Side-chain changes in a nanobody designed against a bacterial nucleotide-diphospho-sugar transferase domain-containing protein

A lysine projecting from a helix, beside an exposed strand edge, marked the site addressed on the target, a bacterial nucleotide-diphospho-sugar transferase domain-containing protein. The binder was a nanobody (VHH) that faced this site with its CDR2 and CDR3 loops. All structures and binding effects described here were computed, and none was measured.

Target sequence: MEFPLLISFYTKNTIYEKEIEDLVASCKALQLELYVEGRADLGSWEYNCCQKPLFILECLEKFKRPLLWVDADAMILKKPPFIFGDIDLAIYFNNFQNKLARTGTIYLRPTQETLRFVKLWHETCQGKIIRKEEFPYPDQTVFSELLYANRDLKIGQLPIQYTQVFDKDLLPFENSCIIHFQSSRTALMDPIFWKHLSGKELKLMRMEVSQNLR

Starting nanobody sequence: QVQLVESGGGLVQAGGSLRLSCAASGRTSSIKVMGWFRRAPGKEREFVATIDWSDGSTFYTDSVKGRFTISRDHAKNTVSLQMNSLRPEDTAVYYCAATDHYSFRSSDPGLDYWGQGTRVTVSA

Computed backbone of the complex, before any changes:
Amino acid sequence: MEFPLLISFYTKNTIYEKEIEDLVASCKALQLELYVEGRADLGSWEYNCCQKPLFILECLEKFKRPLLWVDADAMILKKPPFIFGDIDLAIYFNNFQNKLARTGTIYLRPTQETLRFVKLWHETCQGKIIRKEEFPYPDQTVFSELLYANRDLKIGQLPIQYTQVFDKDLLPFENSCIIHFQSSRTALMDPIFWKHLSGKELKLMRMEVSQNLR
Amino acid sequence: QVQLVESGGGLVQAGGSLRLSCAASGRTSSIKVMGWFRRAPGKEREFVATIDWSDGSTFYTDSVKGRFTISRDHAKNTVSLQMNSLRPEDTAVYYCAATDHYSFRSSDPGLDYWGQGTRVTVSA
Repeated sequence: MEFPLLISFYTKNTIYEKEIEDLVASCKALQLELYVEGRADLGSWEYNCCQKPLFILECLEKFKRPLLWVDADAMILKKPPFIFGDIDLAIYFNNFQNKLARTGTIYLRPTQETLRFVKLWHETCQGKIIRKEEFPYPDQTVFSELLYANRDLKIGQLPIQYTQVFDKDLLPFENSCIIHFQSSRTALMDPIFWKHLSGKELKLMRMEVSQNLR
Repeated sequence: QVQLVESGGGLVQAGGSLRLSCAASGRTSSIKVMGWFRRAPGKEREFVATIDWSDGSTFYTDSVKGRFTISRDHAKNTVSLQMNSLRPEDTAVYYCAATDHYSFRSSDPGLDYWGQGTRVTVSA
């Protein structure tokens, strides 16, 4: 079984332009194939996030092979196995009834059901952008709602090691495969207005992780 | 917005060497990856080598590892392919390609800009 093609995009002229270099470097260190696009800033974080389903759909149609989506602020520490039976896609769930699926890491097979679901995900995100959803991560919220309502999609469960949130999950980095730094929290949570990690603190943590990969 | 022009092709005997060069012009400041592909008569275009424009890291198809070397020159906006120990099966039209994306893989759907190609013929 071939490892999935790792895909991502970043928003040009944002903090993600610098951070994507760490993702790319981590993929190269593990000799992983990857395809990463820079895309224009659409003027708001919400609009930029909702480009994710469109990009994934385009990649499914373009490459016609299993894909691994990761958010631009992730790093790959180890090459995780993707051993699944008859599934369309795999994602991490905290709680099937009460928690959002983590759309920072998605394993996708190019099945008709996957394409149909990702297309609906994109179309629904576009509709909800106009309504100005109040909660963070509009793409994740829509994905989770559609996933819960869907009856035809065959869904695998990713282990938490495939989608560790760097400061939320109690998992040592050496036991993880894919770490997400959630730079949107830092970009949206300016230290002047919020009590979260500063951009400098995040860069120091990312640098430590990057150094360990060499 | 990027134009690519290859040079350095020609006829060479098996075991010989050639150096291909590709000059990039236009809006070159956004280029992330450059590389070489080739098409033998009657076959589809295939990946040969790529280089990351910023850090110089390289990726090669298996059949050319140890024989071909890709390199870059930032000052001249050129990428070169040094081809040593050439074999008749290396006979092809060689295409330079580039993209604004990070694309390190063996298929050409990931590359946006293409040159016209330069012919390499390796005689037995």

Residues were numbered sequentially along each chain, without an antibody numbering scheme. In the starting design, binder D52 and D55 of CDR2 formed salt bridges with that lysine, target K28. CDR3 ran along the target strand, with binder Y102 and F104 making backbone hydrogen bonds to target V36 and L34, respectively. Each variant was built on and compared with the template, the best design up to that point. All changes were made in the binder.

Y102->M/S106->A made the nanobody far less likely to bind, by the model, and no reliable complex was obtained. Binder Y102 had rested against target Y10, V24 and V36, whereas binder S106 had only grazed target E33. A flexible methionine may have filled this largely hydrophobic patch less well than a rigid ring, although the two changes were not separated.

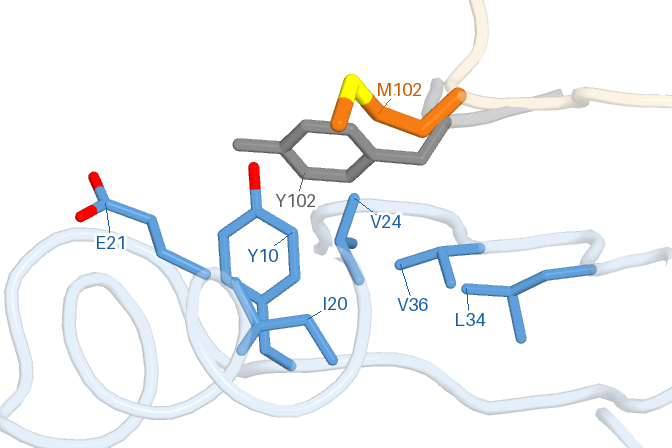
Binder Y102->M is shown near target Y10, V24 and V36, with the old side chain gray, the new one orange and target residues blue. Here and below, any dashes link polar atoms that lie close in one sampled model; the text counts only contacts that most of the models share.

With D52->N, predicted affinity decreased sharply. The aspartate had formed a salt bridge with target K28, and the variant could not be placed on the target with confidence. Because asparagine has nearly the same size and shape but no charge, the result suggested that a neutral hydrogen-bonding group was insufficient beside this lysine.

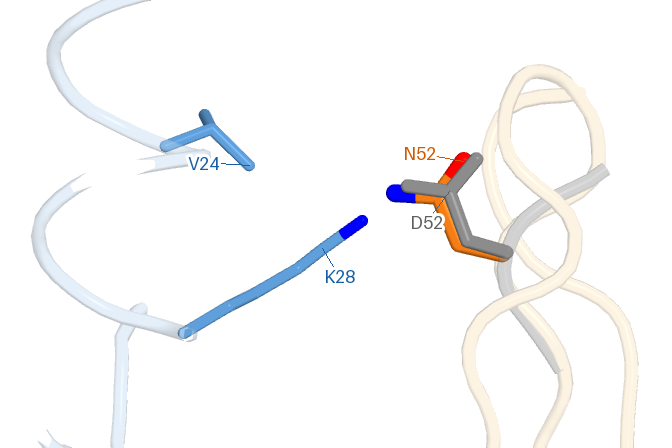
Binder D52->N is shown with target V24 and K28, the variant superposed on the template's pose.

Y102->W caused a large decrease in predicted affinity. The packing of the tyrosine against target Y10, V24 and V36 gave way to an uncertain binding mode. Aromatic character alone was therefore apparently not enough, and the bulkier indole may not have fitted while the backbone stayed paired with target V36.

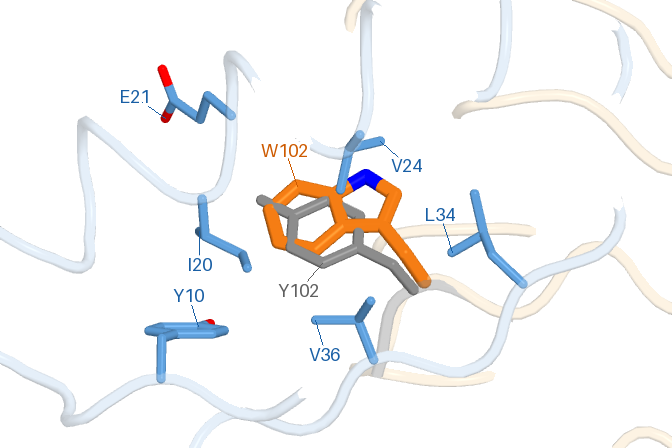
Binder Y102->W is shown among target Y10, I20, V24 and V36.

The model rated F104->N far less likely to bind. Binder F104 had lain against target K28 and L34 while pairing with the L34 backbone, and the variant had no dependable pose. A phenyl ring can cover both a leucine and the aliphatic stem of a lysine, which a short polar amide probably could not do.

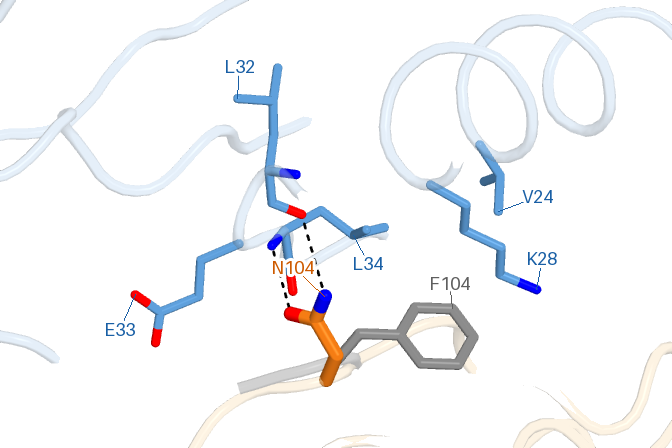
Binder F104->N is shown with target V24, K28 and L34.

R105->G increased predicted affinity. The arginine had contacted target E33 but also lay close to the like charge of target R65, while the glycine only brushed E33. Relief of that repulsion was a plausible cause, and the backbone freedom of glycine may also have helped CDR3 settle. This variant became the template.

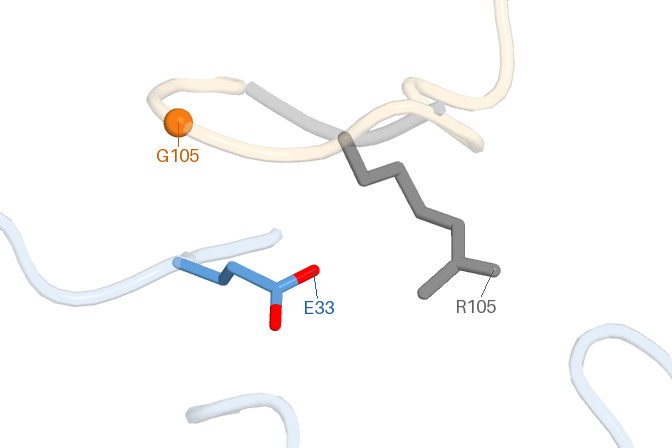
Binder R105->G is shown beside target E33, with the earlier binder superposed on the new pose.

Predicted affinity increased with S103->Y. Serine and tyrosine alike made only marginal contact with target L34, so the local contacts did not explain the gain. Further along CDR3, however, binder S107 acquired a hydrogen bond to target R65, and binder P109 came against target Y35 and formed a backbone hydrogen bond to target K62. The tyrosine may thus have acted through the shape of the loop. It was carried forward with G105.

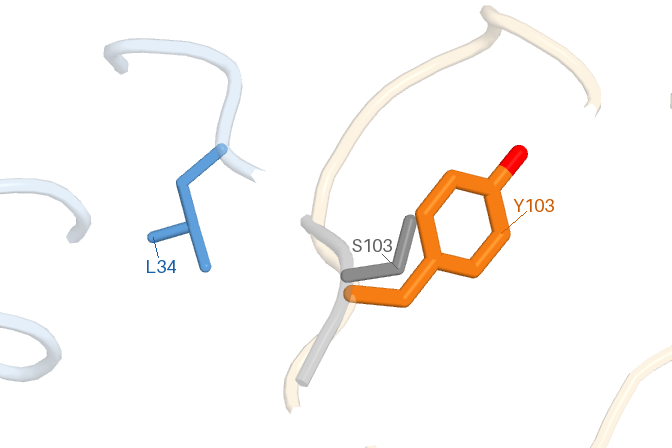
Binder S103->Y is shown next to target L34.

S106->K lowered predicted affinity. Both residues made a backbone hydrogen bond to target E33, and the lysine formed no salt bridge with that glutamate despite the complementary charge. The unchanged contacts offered no clear reason for the decrease.

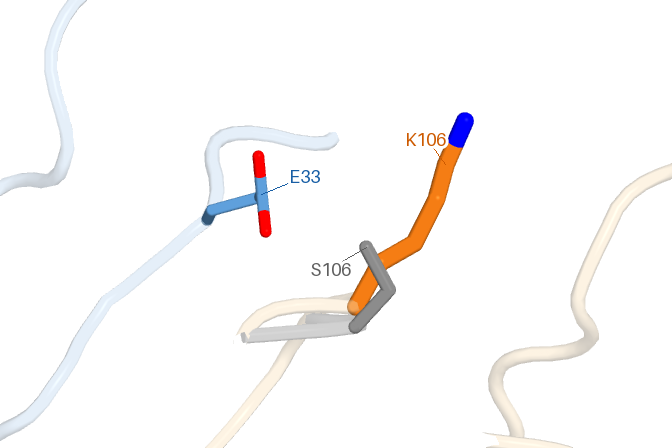
Binder S106->K is shown next to target E33.

The L111->F variant was less likely to bind, by the model. Neither residue at this CDR3 position made persistent contact with the target, and binder S106 even gained a hydrogen bond to target E33. The interface did not account for the result, which may have reflected how the larger ring fitted within the nanobody.

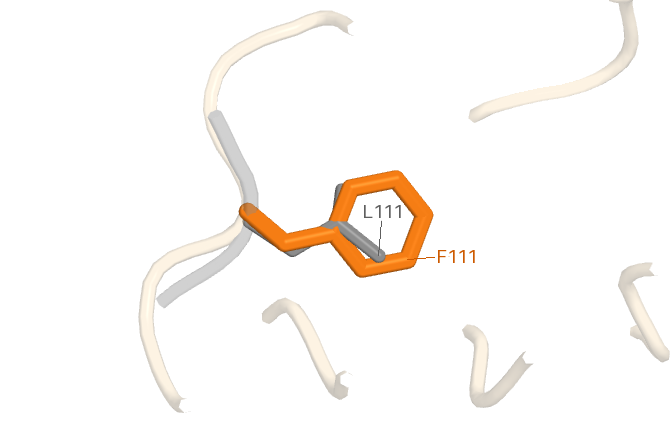
Binder L111->F is shown, with no target residue near enough to be drawn.

For G105->K/P109->E, predicted affinity decreased steeply. The lysine only skimmed target Q31 and E33. The glutamate kept the proline's backbone hydrogen bond to target K62 and its contact with F63, but leaned on K62 in place of Y35. Binder S106 lost its backbone hydrogen bond to target E33, and binder S107 lost its hold on target F63 and R65. A long cation at position 105 may have disturbed this stretch of the loop, but neither change was tested alone.

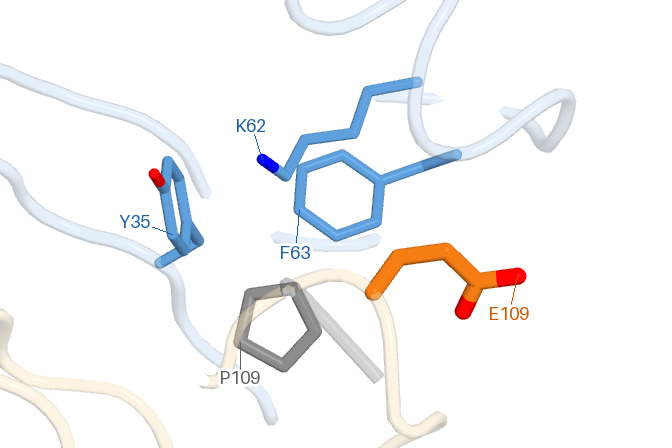
Binder P109->E is shown with target Y35, K62 and F63.

Y103->Q/D108->E decreased predicted affinity. The glutamine made only glancing contact with target L34 and Y35, and the glutamate gave up the faint contact of binder D108 with target F63. Binder P109 lost its packing with target Y35 and its backbone hydrogen bond to K62, both of which had appeared with Y103. New packing of that proline against K62 and a hydrogen bond from binder S106 to target E33 apparently did not compensate. The pattern fitted a loop-organizing role for the tyrosine without isolating it.

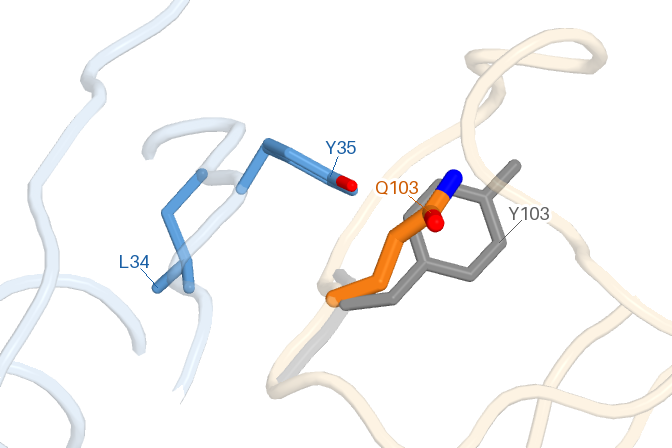
Binder Y103->Q is shown beside target L34 and Y35.

H101->N left predicted affinity essentially unchanged. The histidine had rested against target Y35 and E37, and the asparagine stayed against E37 while hydrogen-bonding to Y35. One compact polar side chain seemed able to stand in for another here. The template retained H101.

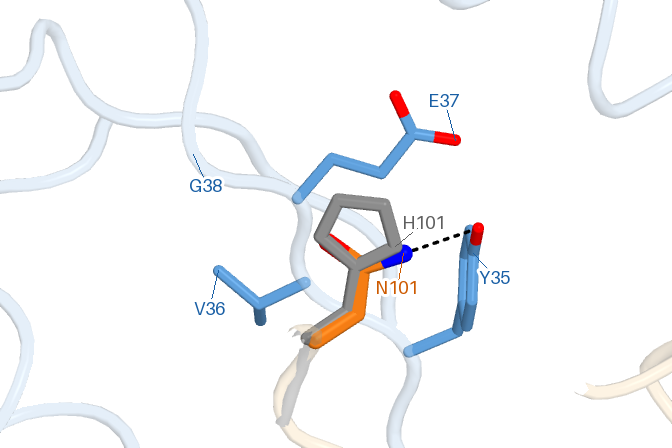
Binder H101->N is shown along target Y35, V36, E37 and G38.

H101->P made binding far less likely, according to the model. Where the histidine had met target Y35 and E37, no trustworthy arrangement was found for the variant. Proline restricts the backbone and lacks a polar side chain, so it may have both forfeited those contacts and distorted the adjacent pairing of binder Y102 with target V36.

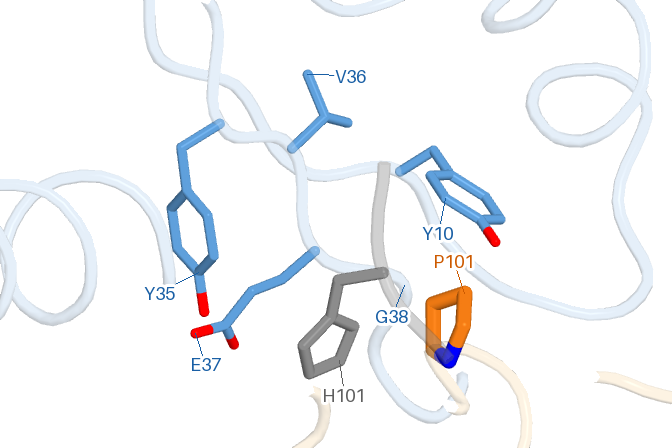
Binder H101->P is shown with target Y10, Y35, V36 and E37, the variant overlaid on the template's pose.

A large decrease in predicted affinity followed D52->E. The glutamate preserved the salt bridge with target K28, and binder S106 gained a hydrogen bond to target E33, but the template's hydrogen bond from binder S57 to K28 was lost. The extra methylene probably upset the arrangement of CDR2 around the lysine. Taken with D52->N, this implied that both charge and length mattered.

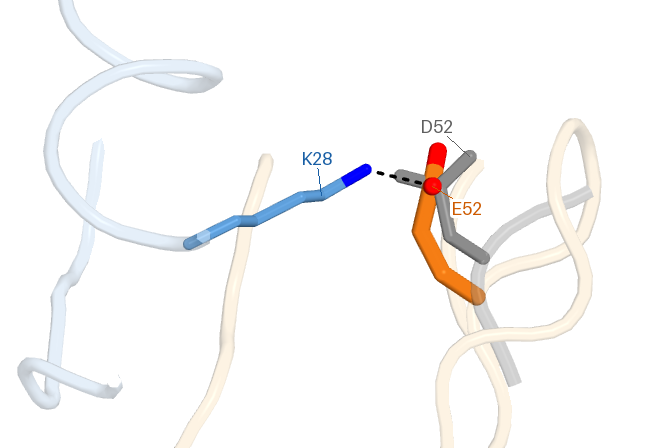
Binder D52->E is shown facing target K28.

By the model, Y103->T/S107->R was less likely to bind. The threonine, like the tyrosine, scarcely reached target L34. Binder S107 had lain against target F63 and hydrogen-bonded to R65, whereas the arginine found no stable partner. Binder P109 lost its contact with target Y35 and its backbone bond to K62, and binder S106 traded its backbone hydrogen bond to target E33 for a side-chain one. Either the missing ring or a long cation near target R65 could have shifted the loop.

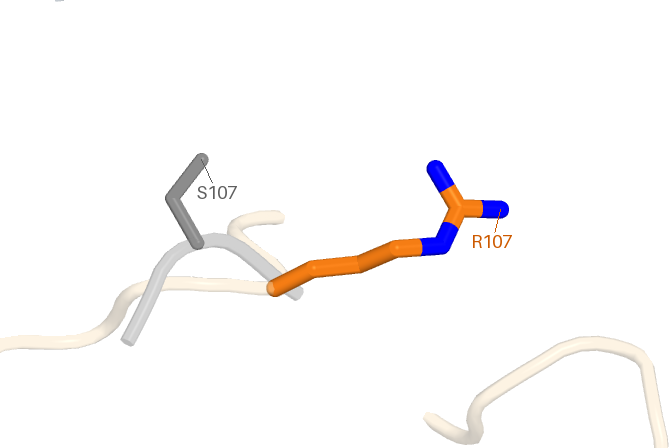
Binder S107->R is shown with the earlier binder overlaid on the new pose and no target residue close enough to be drawn.

Y102->I/S107->R reduced predicted affinity greatly. The isoleucine kept the backbone pairing with target V36 and touched V24, L34 and V36, but did not reach target Y10 and I20 as the tyrosine had. The arginine formed a salt bridge with target E2 while pressing against the like-charged R65. Binder P109 lost its contacts with target Y35, K62 and F63, although binder S106 gained a hydrogen bond to target E33. Poorer filling of the hydrophobic patch and charge repulsion may both have contributed.

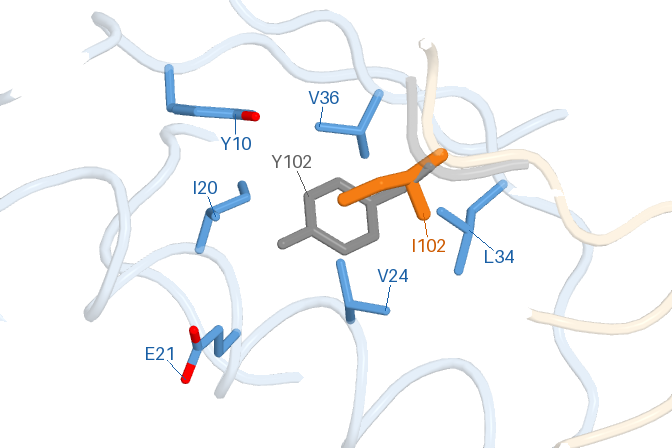
Binder Y102->I is shown among target Y10, I20, V24, L34 and V36.

With G105->R, the modelled likelihood of binding fell sharply. The glycine had sat lightly beside target E33, and restoring the starting arginine left no well-defined complex. This single change supported the inference that a long, positive side chain was unfavorable at this position, perhaps because of nearby target R65.

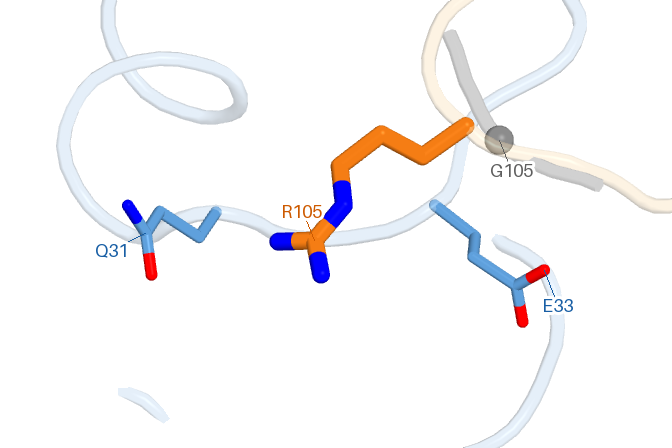
Binder G105->R is shown near target Q31 and E33.

Predicted affinity was far lower for D52->A/Y102->L, which could not be positioned reliably. Alanine removed the carboxylate that had paired with target K28, and leucine replaced the ring that had spanned target Y10, I20, V24 and V36. Their shares could not be separated, but single changes had already shown each position to be sensitive.

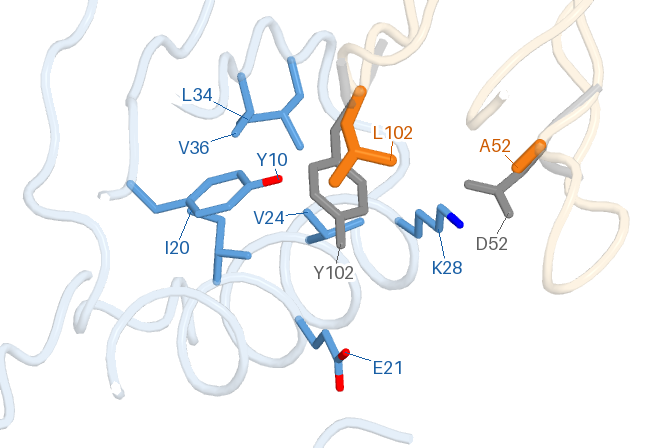
Binder D52->A/Y102->L is shown with target Y10, I20, V24, K28 and V36.

S106->R/P109->L increased predicted affinity. The arginine formed a salt bridge with target E33 in place of the serine's backbone hydrogen bond, a pairing that lysine had not achieved. The leucine kept the backbone hydrogen bond to target K62 and lay against K62 and F63, while binder Y103 took over the contact with target Y35. Binder S107 lost its contacts with target F63 and R65, and binder F104 no longer met target Q31. The new ion pair and rearranged packing presumably outweighed these losses, though neither change could be credited alone. Both were retained.

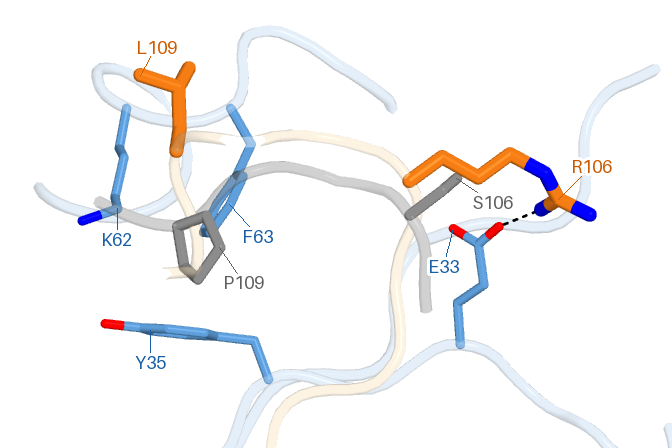
Binder S106->R/P109->L is shown with target E33, Y35, K62 and F63.

The best design overall carried S103->Y/R105->G/S106->R/P109->L. By the model it was far more likely to bind than the starting nanobody, and its interface was predicted with confidence.

Final nanobody sequence: QVQLVESGGGLVQAGGSLRLSCAASGRTSSIKVMGWFRRAPGKEREFVATIDWSDGSTFYTDSVKGRFTISRDHAKNTVSLQMNSLRPEDTAVYYCAATDHYYFGRSDLGLDYWGQGTRVTVSA

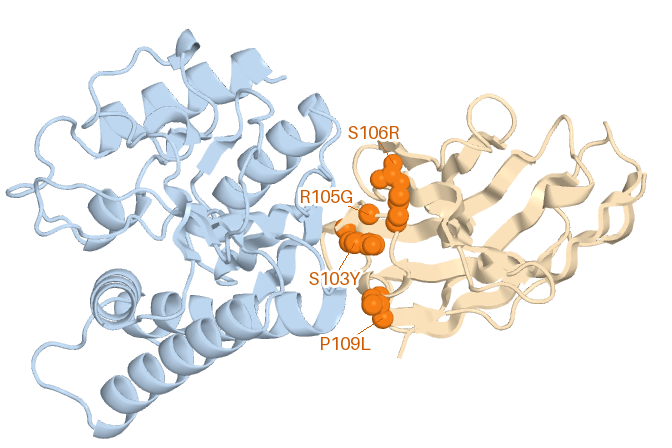
The whole final complex is shown with the target pale blue, the binder pale orange and the side chains that differ from the start as orange spheres.

The predictions favored a binder that held target K28 with CDR2 and paired CDR3 with the strand containing target L34 and V36. Around the lysine, they called for a short acidic side chain at binder position 52, supported by binder D55 and S57, which were not varied. Along the strand, they favored binder Y102 on the patch formed by target Y10, I20, V24 and V36, and binder F104 over target K28 and L34. Binder position 101 accepted either histidine or asparagine. Tyrosine was preferred at 103 and glycine at 105, and arginine at 106 with leucine at 109 was favored as a pair, reaching target E33 and the surface of target K62 and F63.

Within the binder, the predictions argued against neutralizing or lengthening D52, replacing Y102 even with a larger aromatic ring, and placing a small polar residue at 104 or proline at 101. Lysine at 106 and phenylalanine at 111 were also disfavored. Positive charge fared poorly at 105 and, in combined changes only, at 107, both near target R65. An added cation featured in a predicted improvement only where it formed a salt bridge with target E33.